# Mutating a nanobody against CD70

The target is the THD domain of human CD70: DVAELQLNHTGPQQDPRLYWQGGPALGRSFLHGPELDKGQLRIHRDGIYMVHIQVTLAICSSTTASRHHPTTLAVGICSPASRSISLLRLSFHQGCTIASQRLTPLARGDTLCTNLTGTLLPSRNTDETFFGVQWV

Starting nanobody, numbered sequentially: EVQLVESGGGLVQPGRSLTLSCAASGFIVREALVGWYRQAPGKQRELVAAILEERLFYADSVKGRFTISRDNAKNSIYLQMNSLRPEDTALYYCARIELDSRGRPEVYWGQGTQVTVSS

Here is the predicted structure of the unmutated complex.
Amino acid sequence: DVAELQLNHTGPQQDPRLYWQGGPALGRSFLHGPELDKGQLRIHRDGIYMVHIQVTLAICSSTTASRHHPTTLAVGICSPASRSISLLRLSFHQGCTIASQRLTPLARGDTLCTNLTGTLLPSRNTDETFFGVQWV
Amino acid sequence: EVQLVESGGGLVQPGRSLTLSCAASGFIVREALVGWYRQAPGKQRELVAAILEERLFYADSVKGRFTISRDNAKNSIYLQMNSLRPEDTALYYCARIELDSRGRPEVYWGQGTQVTVSS
Repeated sequence: DVAELQLNHTGPQQDPRLYWQGGPALGRSFLHGPELDKGQLRIHRDGIYMVHIQVTLAICSSTTASRHHPTTLAVGICSPASRSISLLRLSFHQGCTIASQRLTPLARGDTLCTNLTGTLLPSRNTDETFFGVQWV
Repeated sequence: EVQLVESGGGLVQPGRSLTLSCAASGFIVREALVGWYRQAPGKQRELVAAILEERLFYADSVKGRFTISRDNAKNSIYLQMNSLRPEDTALYYCARIELDSRGRPEVYWGQGTQVTVSS
């Protein structure tokens, strides 16, 4: 099981979620096993997964990275509610790019959601913003 | 060097219980992602249970019947298997999963211990 996704769009103004897209027709992205459900990644096989994400902010320079209210990135299990937990939570303090990964058990039916909270927008460039999982 | 040594397998009757043990060396169990996998003949391995810090995971097929635990003082992992069924027959592996220095997944396996449930 493996997925590598590119950013589709951000949520409306009050929704911090990032919405993802993938598949062979999109070039650098694909899904084998997991599926997208309304832009969110859903797991179909129990197992240990490596969850990885990179987000680059679109309009960001080193001088803007020292803001009072930093933009934050979060990845977690958002459904079902009984399994809802945070997996990664990171802030853009000194740079415009965050890349991180975490090993975690995931169950069939788990949905992973990603939130970018703050005023800055993510880059839509597929080599700057991407999200995926790999069954281990 | 990471080593995982399983024990406690055997032949048991349906409905009975069995405890598997895994002695770990080369890493600290309390800080690690560890789990039990099983592989029945002709089938792919499957995750049975895992523990990461305070989080527990159980496959649906064993939920309510199996319990994973660890003993940090003995650096060991256990799988308590209750209400065993013939479909639980498999080779059971203890595993440690980690990311290497380059962020790539790495899995360390024990040799496995056979559990056979039959009348």

All structures and outcomes here are a model's predictions, plausible but untested by experiment.

## 1. Arg102 to Leu

Binder Arg102, in CDR3, has no steady target contact. Leucine is probably disfavored by the calculation, so the starting design remains the reference. It makes no steady contact either, leaving the cause unclear.

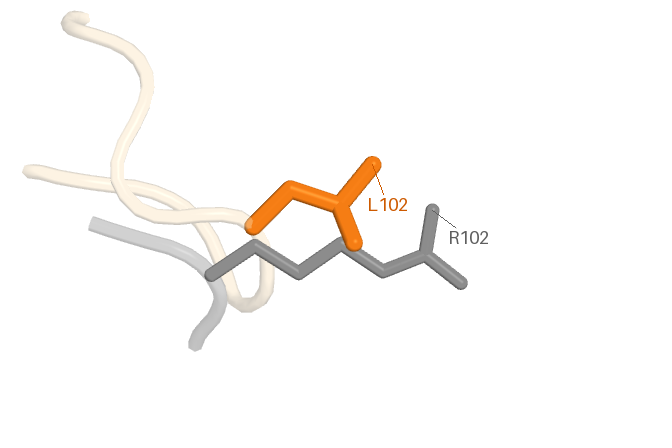
Binder Arg102 to Leu, with the old side chain gray and the new orange; target residues, blue in close-ups, are too distant to appear. Only one of the repeated predictions is pictured each time, with dashes for its possible hydrogen bonds; a bond that most other predictions lack is treated as absent in the text.

## 2. Arg102 to Tyr, Glu106 to Arg

Neither CDR3 residue engages CD70. The calculation has no real preference here. Both replacements also stay off the target, which may be why they matter little.

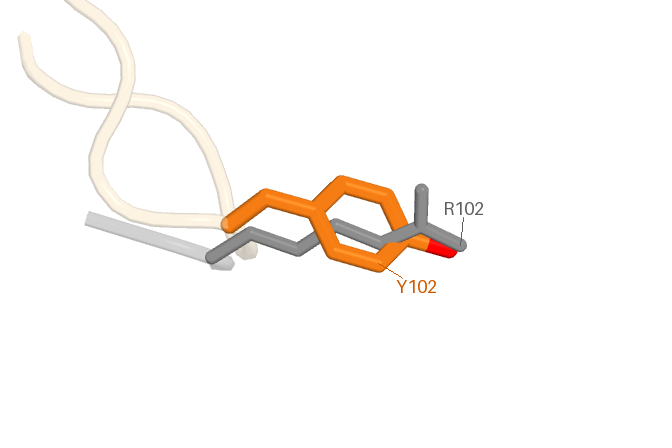
Binder Arg102 to Tyr, with no target residue nearby.

## 3. Glu31 to Asp, Ile97 to Ala, Arg102 to Gly, Pro105 to Val

In CDR3, Ile97 rests against target Ile48 and Leu103, and binder Pro105 against target Met50 and Val136. The other two lack steady contacts.

This variant is disfavored. Val105 reaches target Leu103 and Val136, but Ala97 only grazes its partners. Lost hydrophobic packing is a plausible cause, though no mutation is isolated.

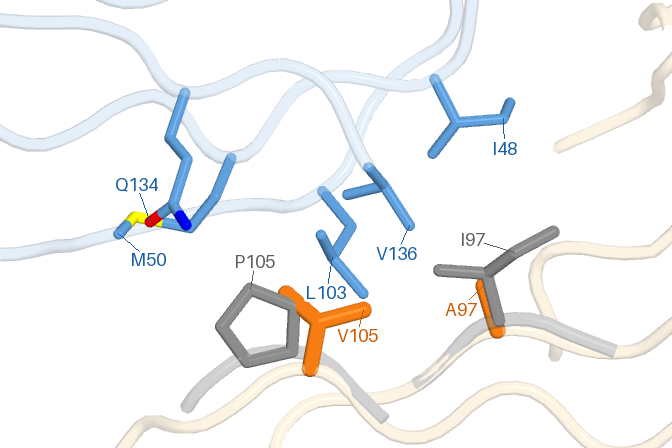
Binder Pro105 to Val and Ile97 to Ala, beside target Ile48, Met50, Leu103 and Val136.

## 4. Glu54 to Trp, Ile97 to Leu

Glu54, in CDR2, has no steady partner, while Ile97 touches target Ile48 and Leu103. The calculation favors the pair, which becomes the reference.

Trp54 lies against target Ile85, Leu97 keeps only target Ile48, and binder Leu52 gains target Thr104. Covering hydrophobic Ile85 with a broad indole ring may explain the gain, but the two mutations share the credit.

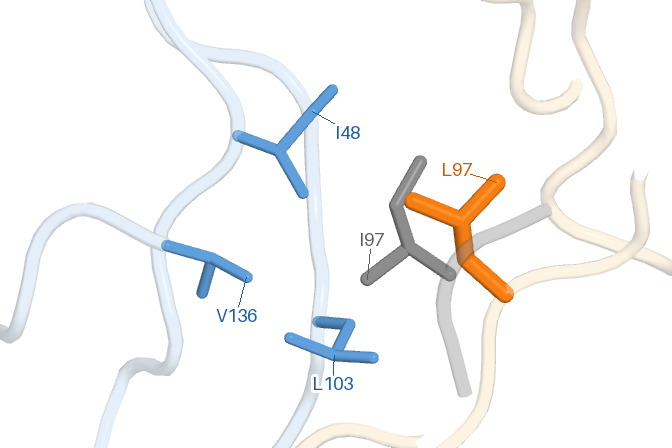
Binder Ile97 to Leu, beside target Ile48, Leu103 and Val136.

## 5. Leu33 to Val, Trp54 to Thr, Leu97 to Val, Gly103 to Phe

Leu33, in CDR1, touches target Ile48, Leu103 and Pro105. Trp54 covers target Ile85, Leu97 meets target Ile48, and CDR3's Gly103 skims target Met50 and Gln101.

The result is about level with the reference, which stays. In a shifted pose, Thr54 loses contact and Val33 keeps only target Ile48, while Val97 adds target Leu103 and Val136 and Phe103 leans on target Gln101. Gains in CDR3 may offset the losses.

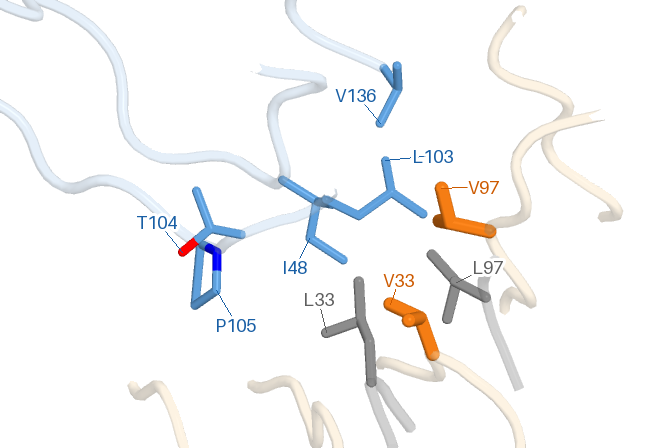
Binder Leu33 to Val and Leu97 to Val, near target Ile48, Leu103, Pro105 and Val136.

## 6. Trp54 to Glu, Leu97 to Ile, Leu99 to Phe, Arg102 to Leu

Trp54 and Leu97, on target Ile85 and Ile48, revert. Leu99, in CDR3, nestles among target Met50, Gln101, Arg102 and Leu103, while binder Arg102 has no steady partner.

The calculation strongly disfavors this set and finds no reliable pose. Losing the indole or crowding Leu99's site with a rigid ring could contribute.

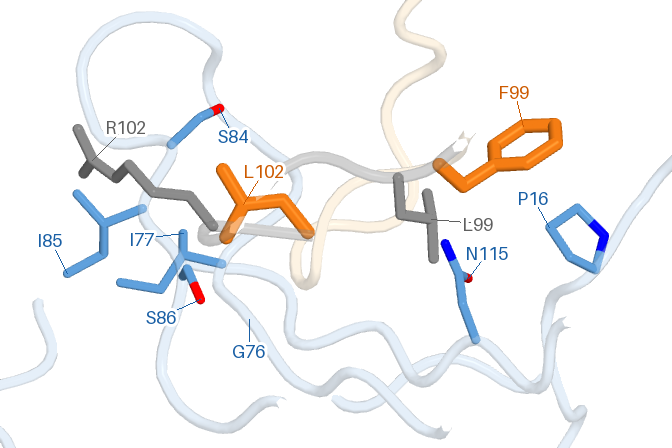
Binder Arg102 to Leu and Leu99 to Phe, with the old binder overlaid on the new pose near target Ile77, Ser84 and Ile85.

## 7. Trp54 to Tyr, Arg55 to Trp, Leu56 to Arg, Leu99 to Tyr

In CDR2, Trp54 and Arg55 share target Ile85. Arg55 also hydrogen-bonds to target Thr104 and touches target Pro105, which Leu56 brushes. Leu99 sits by target Met50 and Leu103.

This combination is heavily disfavored, and its pose is too uncertain to read. Like variant 6, it puts an aromatic at 99, suggesting a size limit, although losing Arg55's hydrogen bond could also matter.

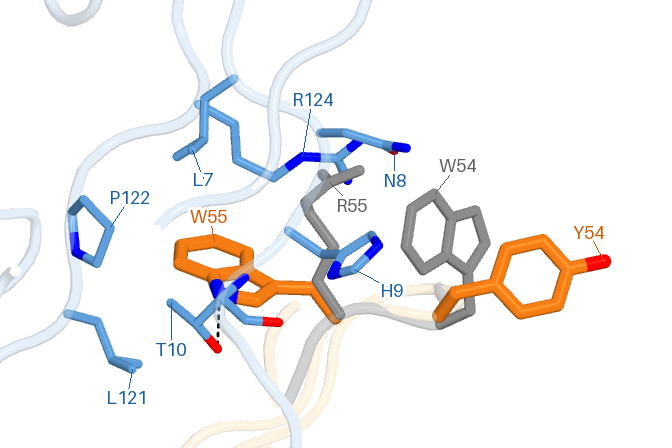
Binder Arg55 to Trp and Trp54 to Tyr, with the old binder overlaid on the new pose near target His9, Leu121 and Arg124.

## 8. Leu52 to Trp

Leu52, in CDR2, lies against target Thr104 and Pro105. Tryptophan is neither favored nor disfavored, and is not kept.

It adds target Ile85, Leu87 and Arg102, but binder Glu53 loses its salt bridge to target Arg102, and Arg55 its hydrogen bond to target Thr104. The extra packing seems to be paid for in polar contacts.

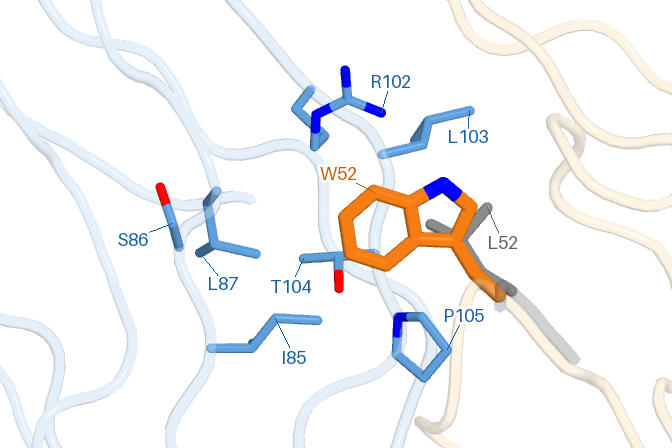
Binder Leu52 to Trp, among target Ile85, Leu87, Arg102, Thr104 and Pro105.

## 9. Val34 to Ile, Leu97 to Ile

Val34, in CDR1, lacks steady contact, and Leu97 touches target Ile48. The calculation sees little difference, so the reference stands.

Ile97 adds target Leu103 and Val136, but the pose shifts and binder Leu52 leaves target Thr104 and Pro105, apparently an even trade.

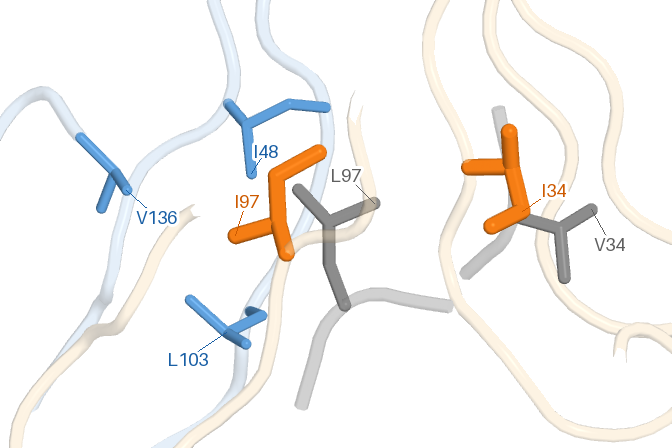
Binder Leu97 to Ile and Val34 to Ile, with target Ile48, Leu103 and Val136.

## 10. Phe57 to Tyr

Phe57, in CDR2, lies across target Asp46, Gly47 and Ile48. This single mutation is favored by the calculation and joins the reference.

Tyr57 keeps target Asp46 and Gly47, and binder Arg55 no longer sits close to the like-charged target Arg102. Reduced repulsion may help, and the hydroxyl may suit this polar edge, although no hydrogen bond from it appears here.

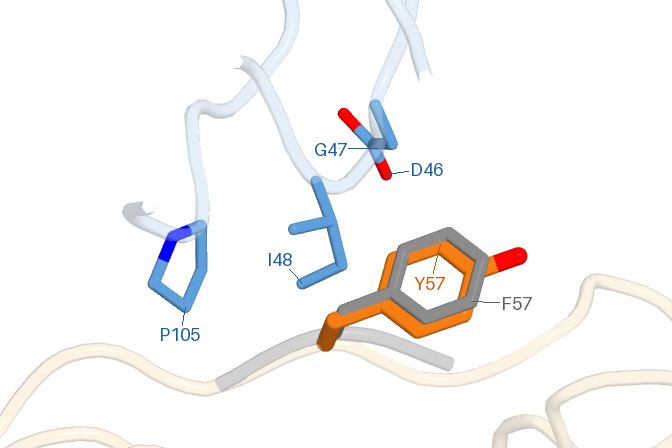
Binder Phe57 to Tyr, beside target Asp46, Gly47, Ile48 and Pro105.

## 11. Ala32 to Val, Leu56 to Thr, Ser101 to Glu, Arg104 to Lys

Of these binder loop residues, only Leu56 brushes the target, at Pro105. The variant roughly ties with the reference and is dropped. Thr56 keeps that light touch and the others stay uninvolved, consistent with tolerant peripheral positions.

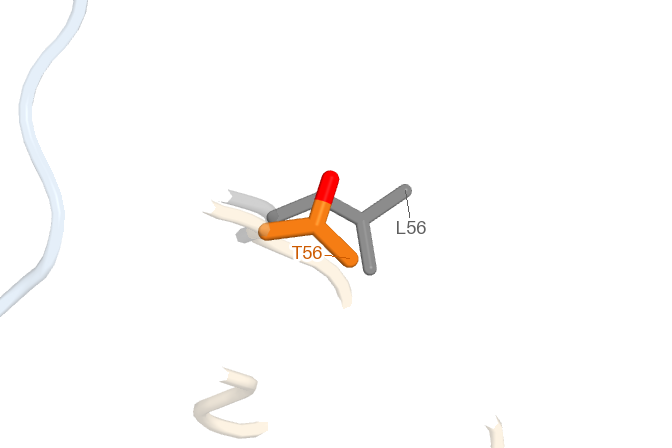
Binder Leu56 to Thr, with no target residue close enough to draw.

## 12. Val34 to Met, Leu56 to Thr, Ser101 to Glu, Arg102 to Gly

Again, the only contact among these binder residues is Leu56 grazing target Pro105. The calculation slightly favors the set, and all four carry forward. No replacement touches CD70 steadily, so contacts do not explain the small gain.

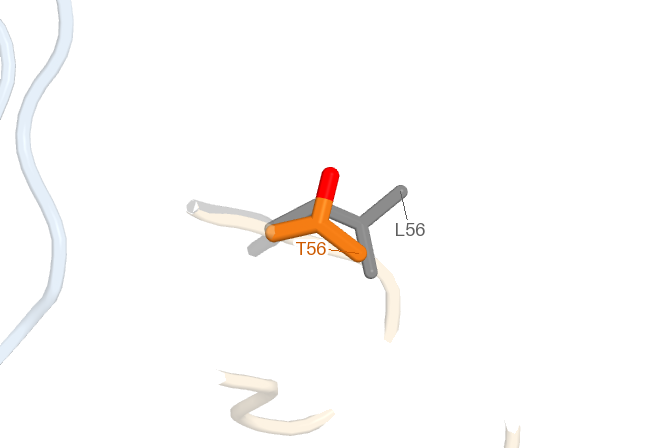
Binder Leu56 to Thr, without nearby target residues.

## 13. Arg30 to Glu, Glu31 to Asp, Met34 to Ile, Trp54 to Glu

The three CDR1 residues have no steady partners, while Trp54 now rests on target Arg83 and Ile85. This variant is strongly disfavored.

Glu54 makes no steady contact, binder Leu52 loses its packing, and Arg55 loses its hydrogen bond to target Thor104, though Tyr57 gains one to target Asp46. Removing the indole plausibly loosens CDR2, but the CDR1 mutations may contribute.

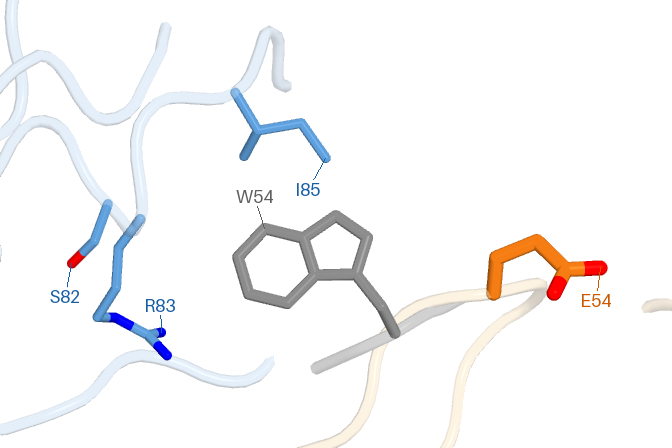
Binder Trp54 to Glu, near target Ser82, Arg83 and Ile85.

## 14. Leu52 to Asp, Trp54 to Glu

Leu52 covers target Thr104 and Pro105, and Trp54 covers target Arg83 and Ile85. The calculation disfavors the two acids.

The pose shifts: Asp52 forms a salt bridge with target Arg102, which Glu54 scarcely reaches, and binder Arg55 loses two hydrogen bonds. One charge pair apparently cannot replace those bonds and the packing.

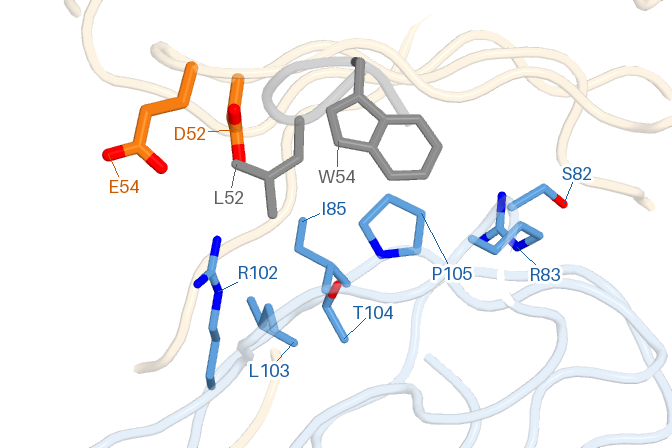
Binder Leu52 to Asp and Trp54 to Glu, near target Arg83, Ile85, Arg102, Thr104 and Pro105.

## What the predictions favor

Variant 12 is the best overall, strongly favored over the start, with a moderately confident predicted interface: EVQLVESGGGLVQPGRSLTLSCAASGFIVREALMGWYRQAPGKQRELVAAILEWRTYYADSVKGRFTISRDNAKNSIYLQMNSLRPEDTALYYCARLELDEGGRPEVYWGQGTQVTVSS

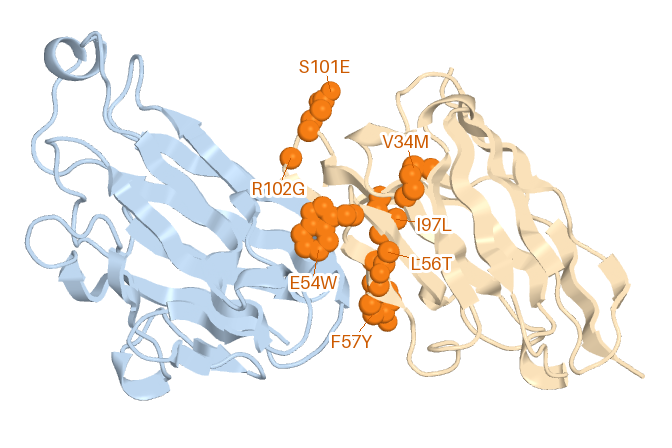
The final complex, with CD70 pale blue, the nanobody pale orange and side chains that differ from the start as orange spheres.

The binder carries Met34, Trp54, Thr56, Tyr57, Leu97, Glu101 and Gly102 as mutations, of which only Tyr57 is tested alone.

Over target Ile48, Met50, Leu103 and Val136, the predictions favor aliphatic side chains, supplied by binder Leu33, Leu47, Leu99 and Pro105. Position 97 appears to accept Leu, Ile or Val.

In CDR2, they favor a hydrophobic residue at 52, tryptophan at 54 over target Ile85, and tyrosine at 57 beside target Asp46. Polar contacts complete the interface: binder Arg55 hydrogen-bonds to target Thr104 and the Pro105 backbone, while binder Glu53 and Lys63 pair with target Arg102 and Asp46, respectively.

They argue against acids at binder positions 52 and 54, alanine at 97 and aromatics at 99, although each warning rests on combined mutations. Extra packing that displaces existing polar contacts brings no predicted benefit.